Shaping a nanobody against a DjlA domain protein

How can a binder cover oily side chains while also satisfying the charges scattered among them? This site poses that problem with helices and loops that mix leucine and phenylalanine with glutamate, lysine and arginine. The target is a co-chaperone DjlA N-terminal domain-containing protein from Chitinophagaceae, and the binder is a nanobody. All structures here are modeled, and every verdict on binding is a prediction drawn from them, not a measurement.

Target: MMYNTYIDTADKAVCHLFLHCCFRDGNFSEAEIDSVSAKFVTLGLQKDLNFKDELVHYRSYKDTIADERQYIQDLISQINPTSELAVYSYCLELGLSDEALEFGEEELLKTIGTVLKIDATEQEIARKIFLQRQLVAANKFF

Starting nanobody: QVQLVESGGGLVQAGGSLRLSCAASGSISWYIMIGWYRQAPGKQRELVAAIILDVSINYADSVKGRFTLSRDNAKNTVYLQMNSLKPEDTAVYYCNVYFRKDYWGQGTQVTVSS

Predicted structure:
């Protein structure tokens, strides 16, 4: 698989998981690129990686991913996270950047949660916390 | 972008019942608010019933005890059971979901004759 020979560090695997959460279904908007780039910096990935190079590499193979579950498994195995819920929560936040989840984004988050071995209760808690923060940010009710 | 399709409206006599349905093209679990609004001729659109954060259900005072909001997440469908209907309930009823912006169905007419 083309991505396996390139993605050979935990930092690359994190970066590509996040790019996939934002960009799997569509064209890259400037706002989405900025969102992933901001998280790339927040996590300190710029110390070892170049975001533009990683974006180019992701674009080169994203349309050749035949088995998305296996792709997610390979990335998470390479990440080997100490906190699976933290990884899930970042993916959730990136997948919900502009709009509520479409069916495709919901299925992606289910796949990530399953591979991370996070049970349905833990996934629901993460969802509810995120939606509560969005309610507060909306100012619609204050 | 989610699409909302309402059904179940129609003509009913006062004291009757109707059940409105709203089928969503996407998952409804990821919206802050899910519910129904209505608009009578010459009036502003008003909230009828809404589920907020899967926790609370808010009803307009005029429908409390008569209308029941429910949902089926597996079918991505929201229901409004309307009992003891009054002529004052006559309106176009709109399905609504909210996440950072409102999404609306095309509306379904409910007419309650005296």

Numbering runs sequentially along each chain, not by an antibody scheme. Each step changes the best design so far and is compared with it.

Problem: Binder W30, in CDR1, rests against target L92, L96, L101, L109 and R127. What does W30F do?

Solution: It ranks worse, and the model cannot place the variant reliably. Phenylalanine is probably too small to fill this leucine-lined pocket.

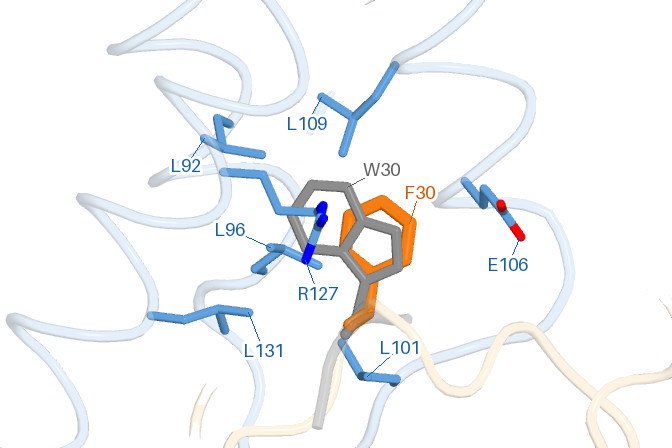
W30F, old side chain in gray and new in orange, with target residues including L92, L96, L101 and L109 in blue. Here and below, any dashes link polar atoms that lie close in one sampled model; only those that persist from model to model count as bonds in the text.

Problem: Binder D54, in CDR2, forms a salt bridge with target R127, while binder I28 and V55 make no lasting contact. How does I28L+D54E+V55T fare?

Solution: Computed binding goes up, and all three changes are kept. E54 retains the bridge despite lying near target E124, and L28 and T55 still make no lasting contact. The contacts do not explain the gain or single out a change.

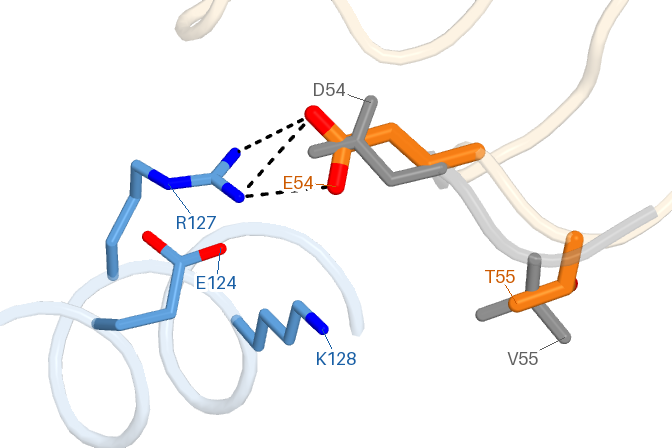
D54E and V55T with target E124, R127 and K128.

Problem: Binder S27 touches target F103 and hydrogen-bonds to E106, Y31 touches target A100, and D102 pairs with target K140. What follows from S27Y+Y31W+D102E?

Solution: The result is a predicted loss. Y27 lies against target F103 and E106 but hydrogen-bonds to E107, W31 moves to target L101, and E102 keeps the salt bridge. Binder F99 loses target Q134, so the added bulk may shift the loops.

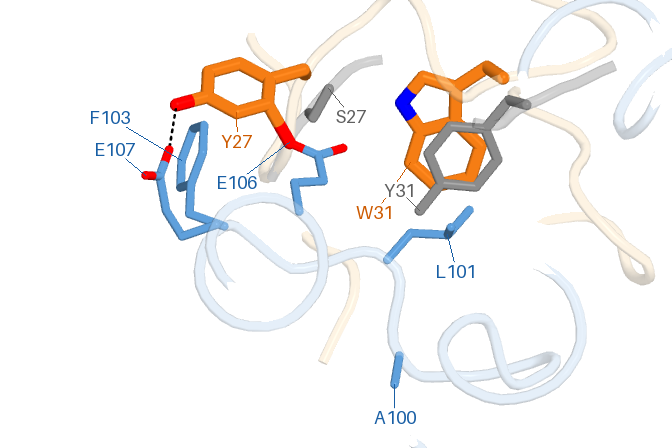
S27Y and Y31W with target A100, L101, F103, E106 and E107.

Problem: What if S27L alone replaces the serine bonded to target E106?

Solution: Computed binding goes down. Leucine touches E106 but has no hydroxyl to offer. Binder W30 also loses its hydrogen bond to E106, and F99 its contact with target Q134, suggesting that serine helps seat the loops.

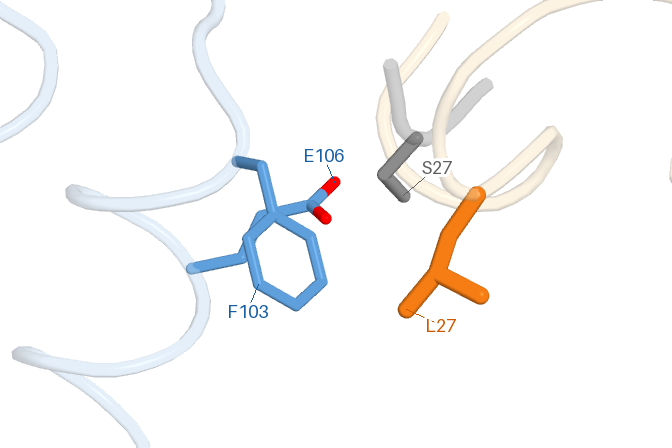
S27L beside target F103 and E106.

Problem: Binder Y31 touches target A100, L53 lies on target L131, Q132 and L135, and K101 pairs with target E99. What comes of Y31R+L53T+K101R?

Solution: It ranks far worse, with no dependable model of the complex. Losing leucine's nonpolar cover is a plausible cause, though the changes are not separated.

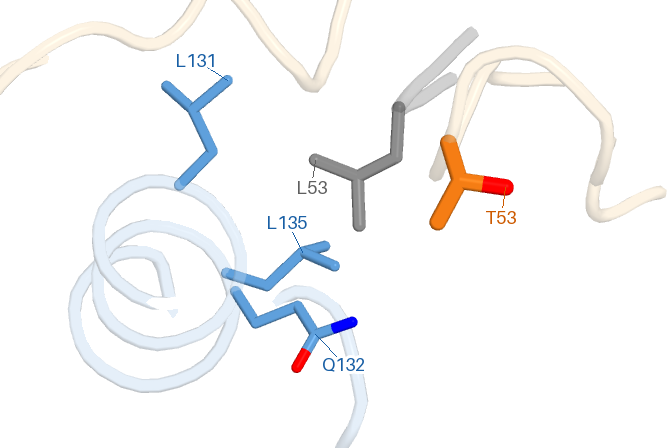
L53T with target L131, Q132 and L135.

Problem: Binder S27 sits beside target F103 and E106. How is S27E received?

Solution: It is predicted to impair binding. E27 forms a salt bridge with target K110 but brings negative charge close to E106, and binder F99 again loses target Q134. These costs seem to outweigh new contacts elsewhere, including a bridge from binder E54 to target K128.

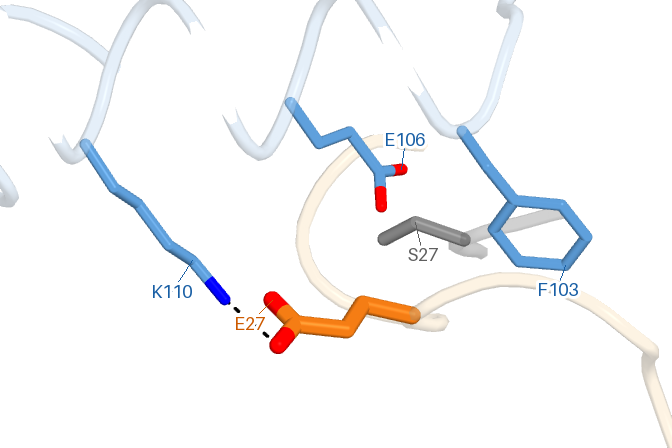
S27E with target F103, E106 and K110.

Problem: Binder Y98, in CDR3, leans on target A138 and K140, while Y31 and K101 meet target A100 and E99. What does Y31A+Y98A+K101R bring?

Solution: It brings a large predicted loss, and the binder's placement becomes uncertain. Removing both rings probably strips away useful packing, but K101R could contribute.

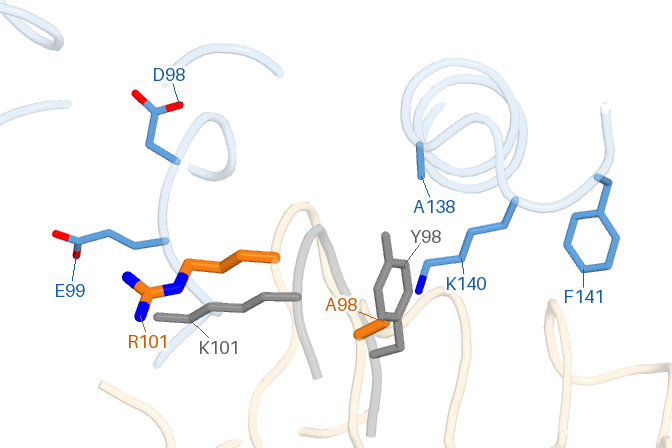
Y98A and K101R with target E99, A138, K140 and F141.

Problem: Binder L53 covers target L131, Q132 and L135 along a helix. What is the effect of L53D?

Solution: Computed binding goes down sharply, and no convincing bound arrangement emerges. Burying a carboxylate against leucines likely costs it its surrounding water with little in return.

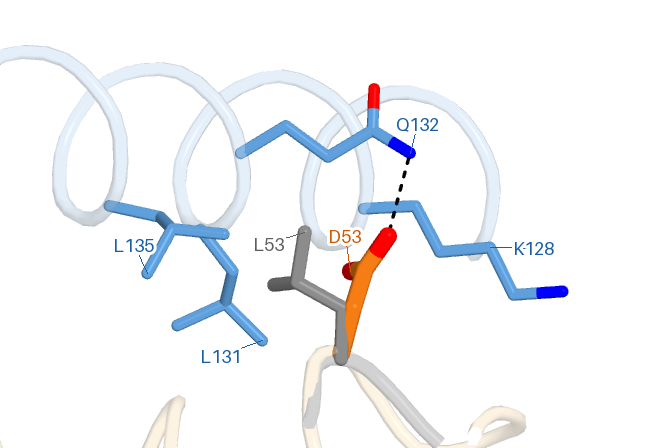
L53D with target K128, L131, Q132 and L135.

Problem: Binder S29 touches target R127 and makes a backbone hydrogen bond with it. What happens with S29R?

Solution: The change is predicted to stabilize the complex and is carried forward. R29 keeps those contacts and adds salt bridges to target E106 and E124. Reaching these acids apparently more than pays for placing a positive charge near R127.

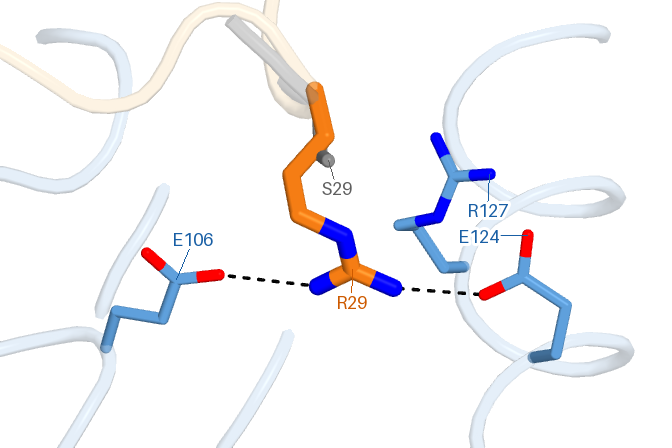
S29R with target E106, E124 and R127.

Problem: Binder F99, in CDR3, nestles among target L96, E99, A100, F130, L131 and Q134. How does F99T compare?

Solution: It ranks worse. Threonine hydrogen-bonds to the backbone of target E99 but gives up the ring's packing, and binder W30 and I32 lose contacts too. A polar bond seems a poor trade for filling this space.

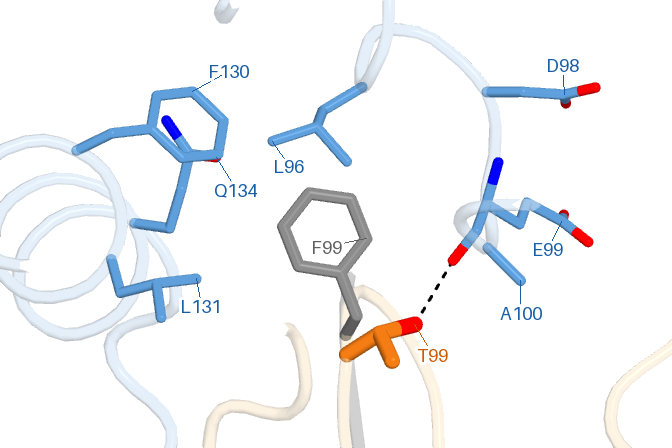
F99T with target L96, E99, F130 and Q134.

Problem: Binder S27 and W30 both hydrogen-bond to target E106, W30 fills the leucine pocket, and E54 pairs with target R127. Where does S27K+W30E+E54W lead?

Solution: It is predicted to destabilize the complex greatly, leaving no trustworthy structure. A charge in the oily pocket is the likeliest culprit, although the other changes may share the blame.

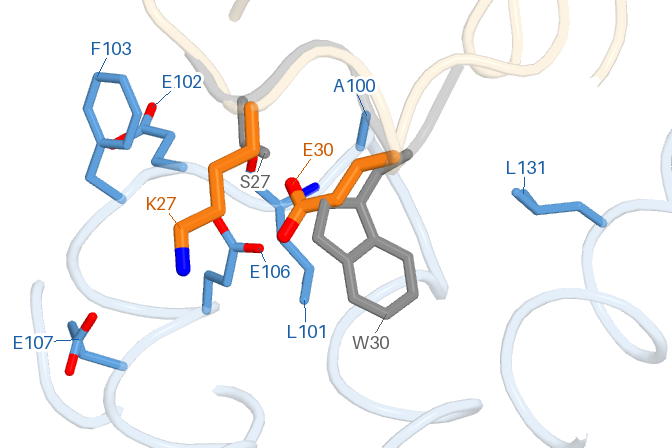
W30E and S27K, laid onto the earlier design's pose, with target L101, F103 and E106.

Problem: Binder D102 forms a salt bridge with target K140. What does reversing its charge with D102R do?

Solution: Computed binding is about unchanged, and D102 stays. R102 finds no lasting partner, and binder I32 and Y98 lose target F141 and K140, respectively. The bridge appears to add little, as is common for ion pairs exposed to water.

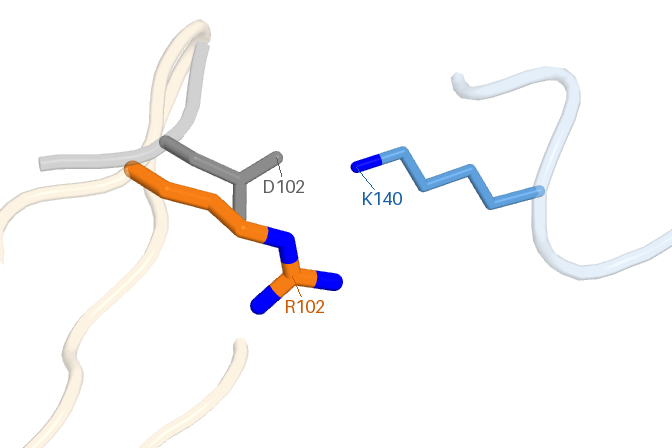
D102R with target K140.

Problem: Binder Y31 touches target A100, Y98 meets target A138, K140 and F141, and D102 pairs with K140. What about Y31A+Y98Q+D102E?

Solution: This is a predicted loss. A31 only grazes target L131, Q98 only grazes target A138, and E102 loses the bridge. Binder I32 and M33 also let go of F141. The lost packing probably outweighs contacts gained by binder W30 and R100.

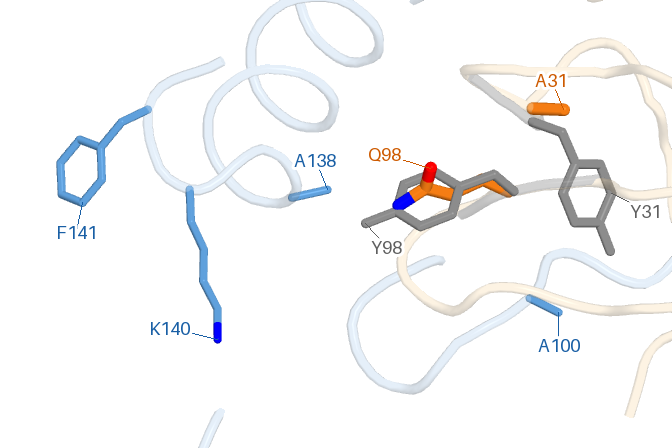
Y98Q and Y31A with target A100, A138, K140 and F141.

Problem: The ring of binder F99 lies against target L96, F130 and their neighbors. What does adding a hydroxyl through F99Y do?

Solution: It is predicted to improve binding and is kept. Y99 preserves most of the packing, losing target L131, and hydrogen-bonds to the backbone of L96. Unlike threonine, tyrosine adds a polar bond while still filling the space, which likely explains the gain.

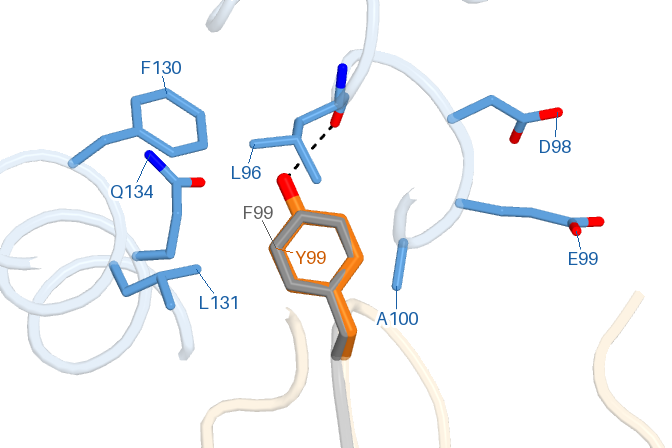
F99Y with target L96, A100, F130 and Q134.

Problem: Binder Y98 rests on target A138 and K140. How does Y98Q fare alone?

Solution: Computed binding goes down. Q98 holds no lasting contact, binder M33 leaves target F141, and binder D102 loses its bridge to K140. The ring may organize this edge of the interface.

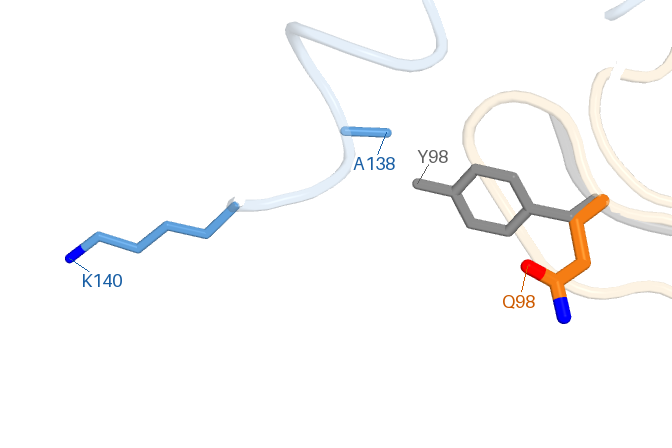
Y98Q with target A138 and K140.

Problem: Binder I52 touches target L135, L53 spans target L131, Q132 and L135, and Y99 bonds to target L96. What results from I52L+L53I+Y99L?

Solution: The variant ranks worse. L52 shifts to target F141, I53 keeps only L135, and L99 keeps only target A100 and Q134. Shape seems to matter as well as oiliness, though no single change can be blamed.

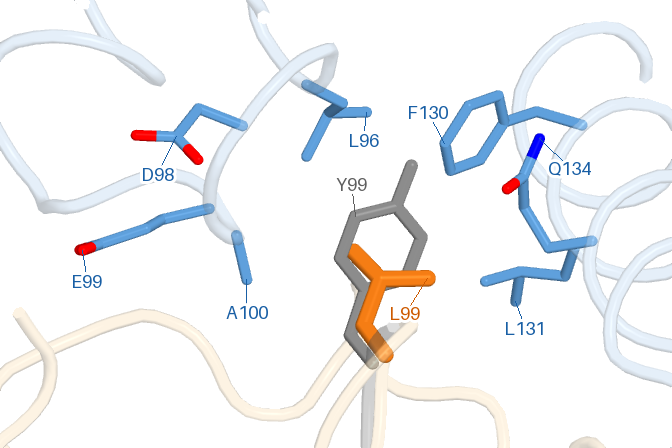
Y99L with target L96, A100, F130 and Q134.

Problem: What if Y98T puts a short, branched side chain where the ring meets target A138 and K140?

Solution: It is predicted to impair binding. T98 touches K140 but not A138, and binder M33 again loses target F141, although binder R29 gains packing against target E106. Like glutamine, threonine probably lacks the broad face needed here.

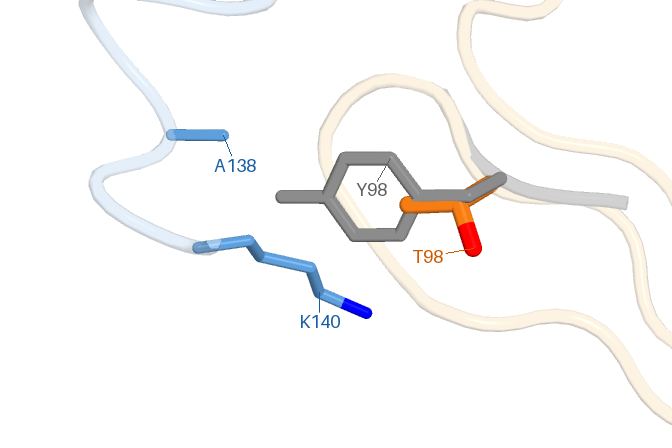
Y98T with target A138 and K140.

The best design overall carries I28L+S29R+D54E+V55T+F99Y. It ranks far better than the start, and its interface is modeled with confidence.

Final nanobody: QVQLVESGGGLVQAGGSLRLSCAASGSLRWYIMIGWYRQAPGKQRELVAAIILETSINYADSVKGRFTLSRDNAKNTVYLQMNSLKPEDTAVYYCNVYYRKDYWGQGTQVTVSS

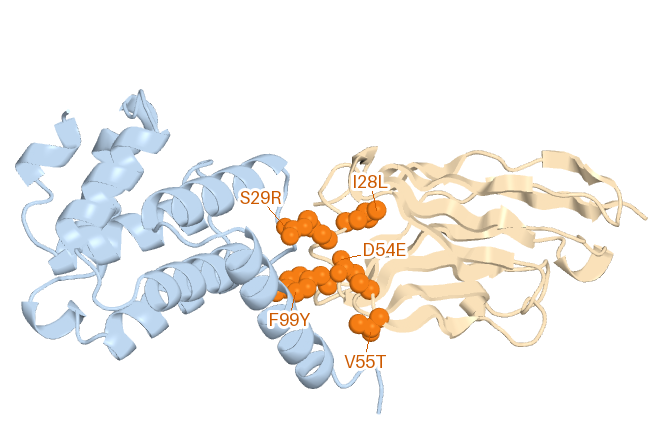
The final complex, with the target pale blue, the binder pale orange and side chains that differ from the start as orange spheres.

The predictions favor a binder built on large, well-fitted side chains: tryptophan at 30 in the target's leucine pocket, leucine at 53 against target L131 and L135, tyrosine at 98 over target A138 and K140, and a ring at 99, preferably tyrosine to reach the backbone of target L96. Around these, they favor a small serine at 27 beside target E106 and arginine at 29 to pair with target E106 and E124. An acid at 54 keeps the bridge to target R127, while the charge at 102 seems to matter little. They argue against shrinking the aromatic anchors, putting charge on the leucine patches, and adding bulk or negative charge at 27.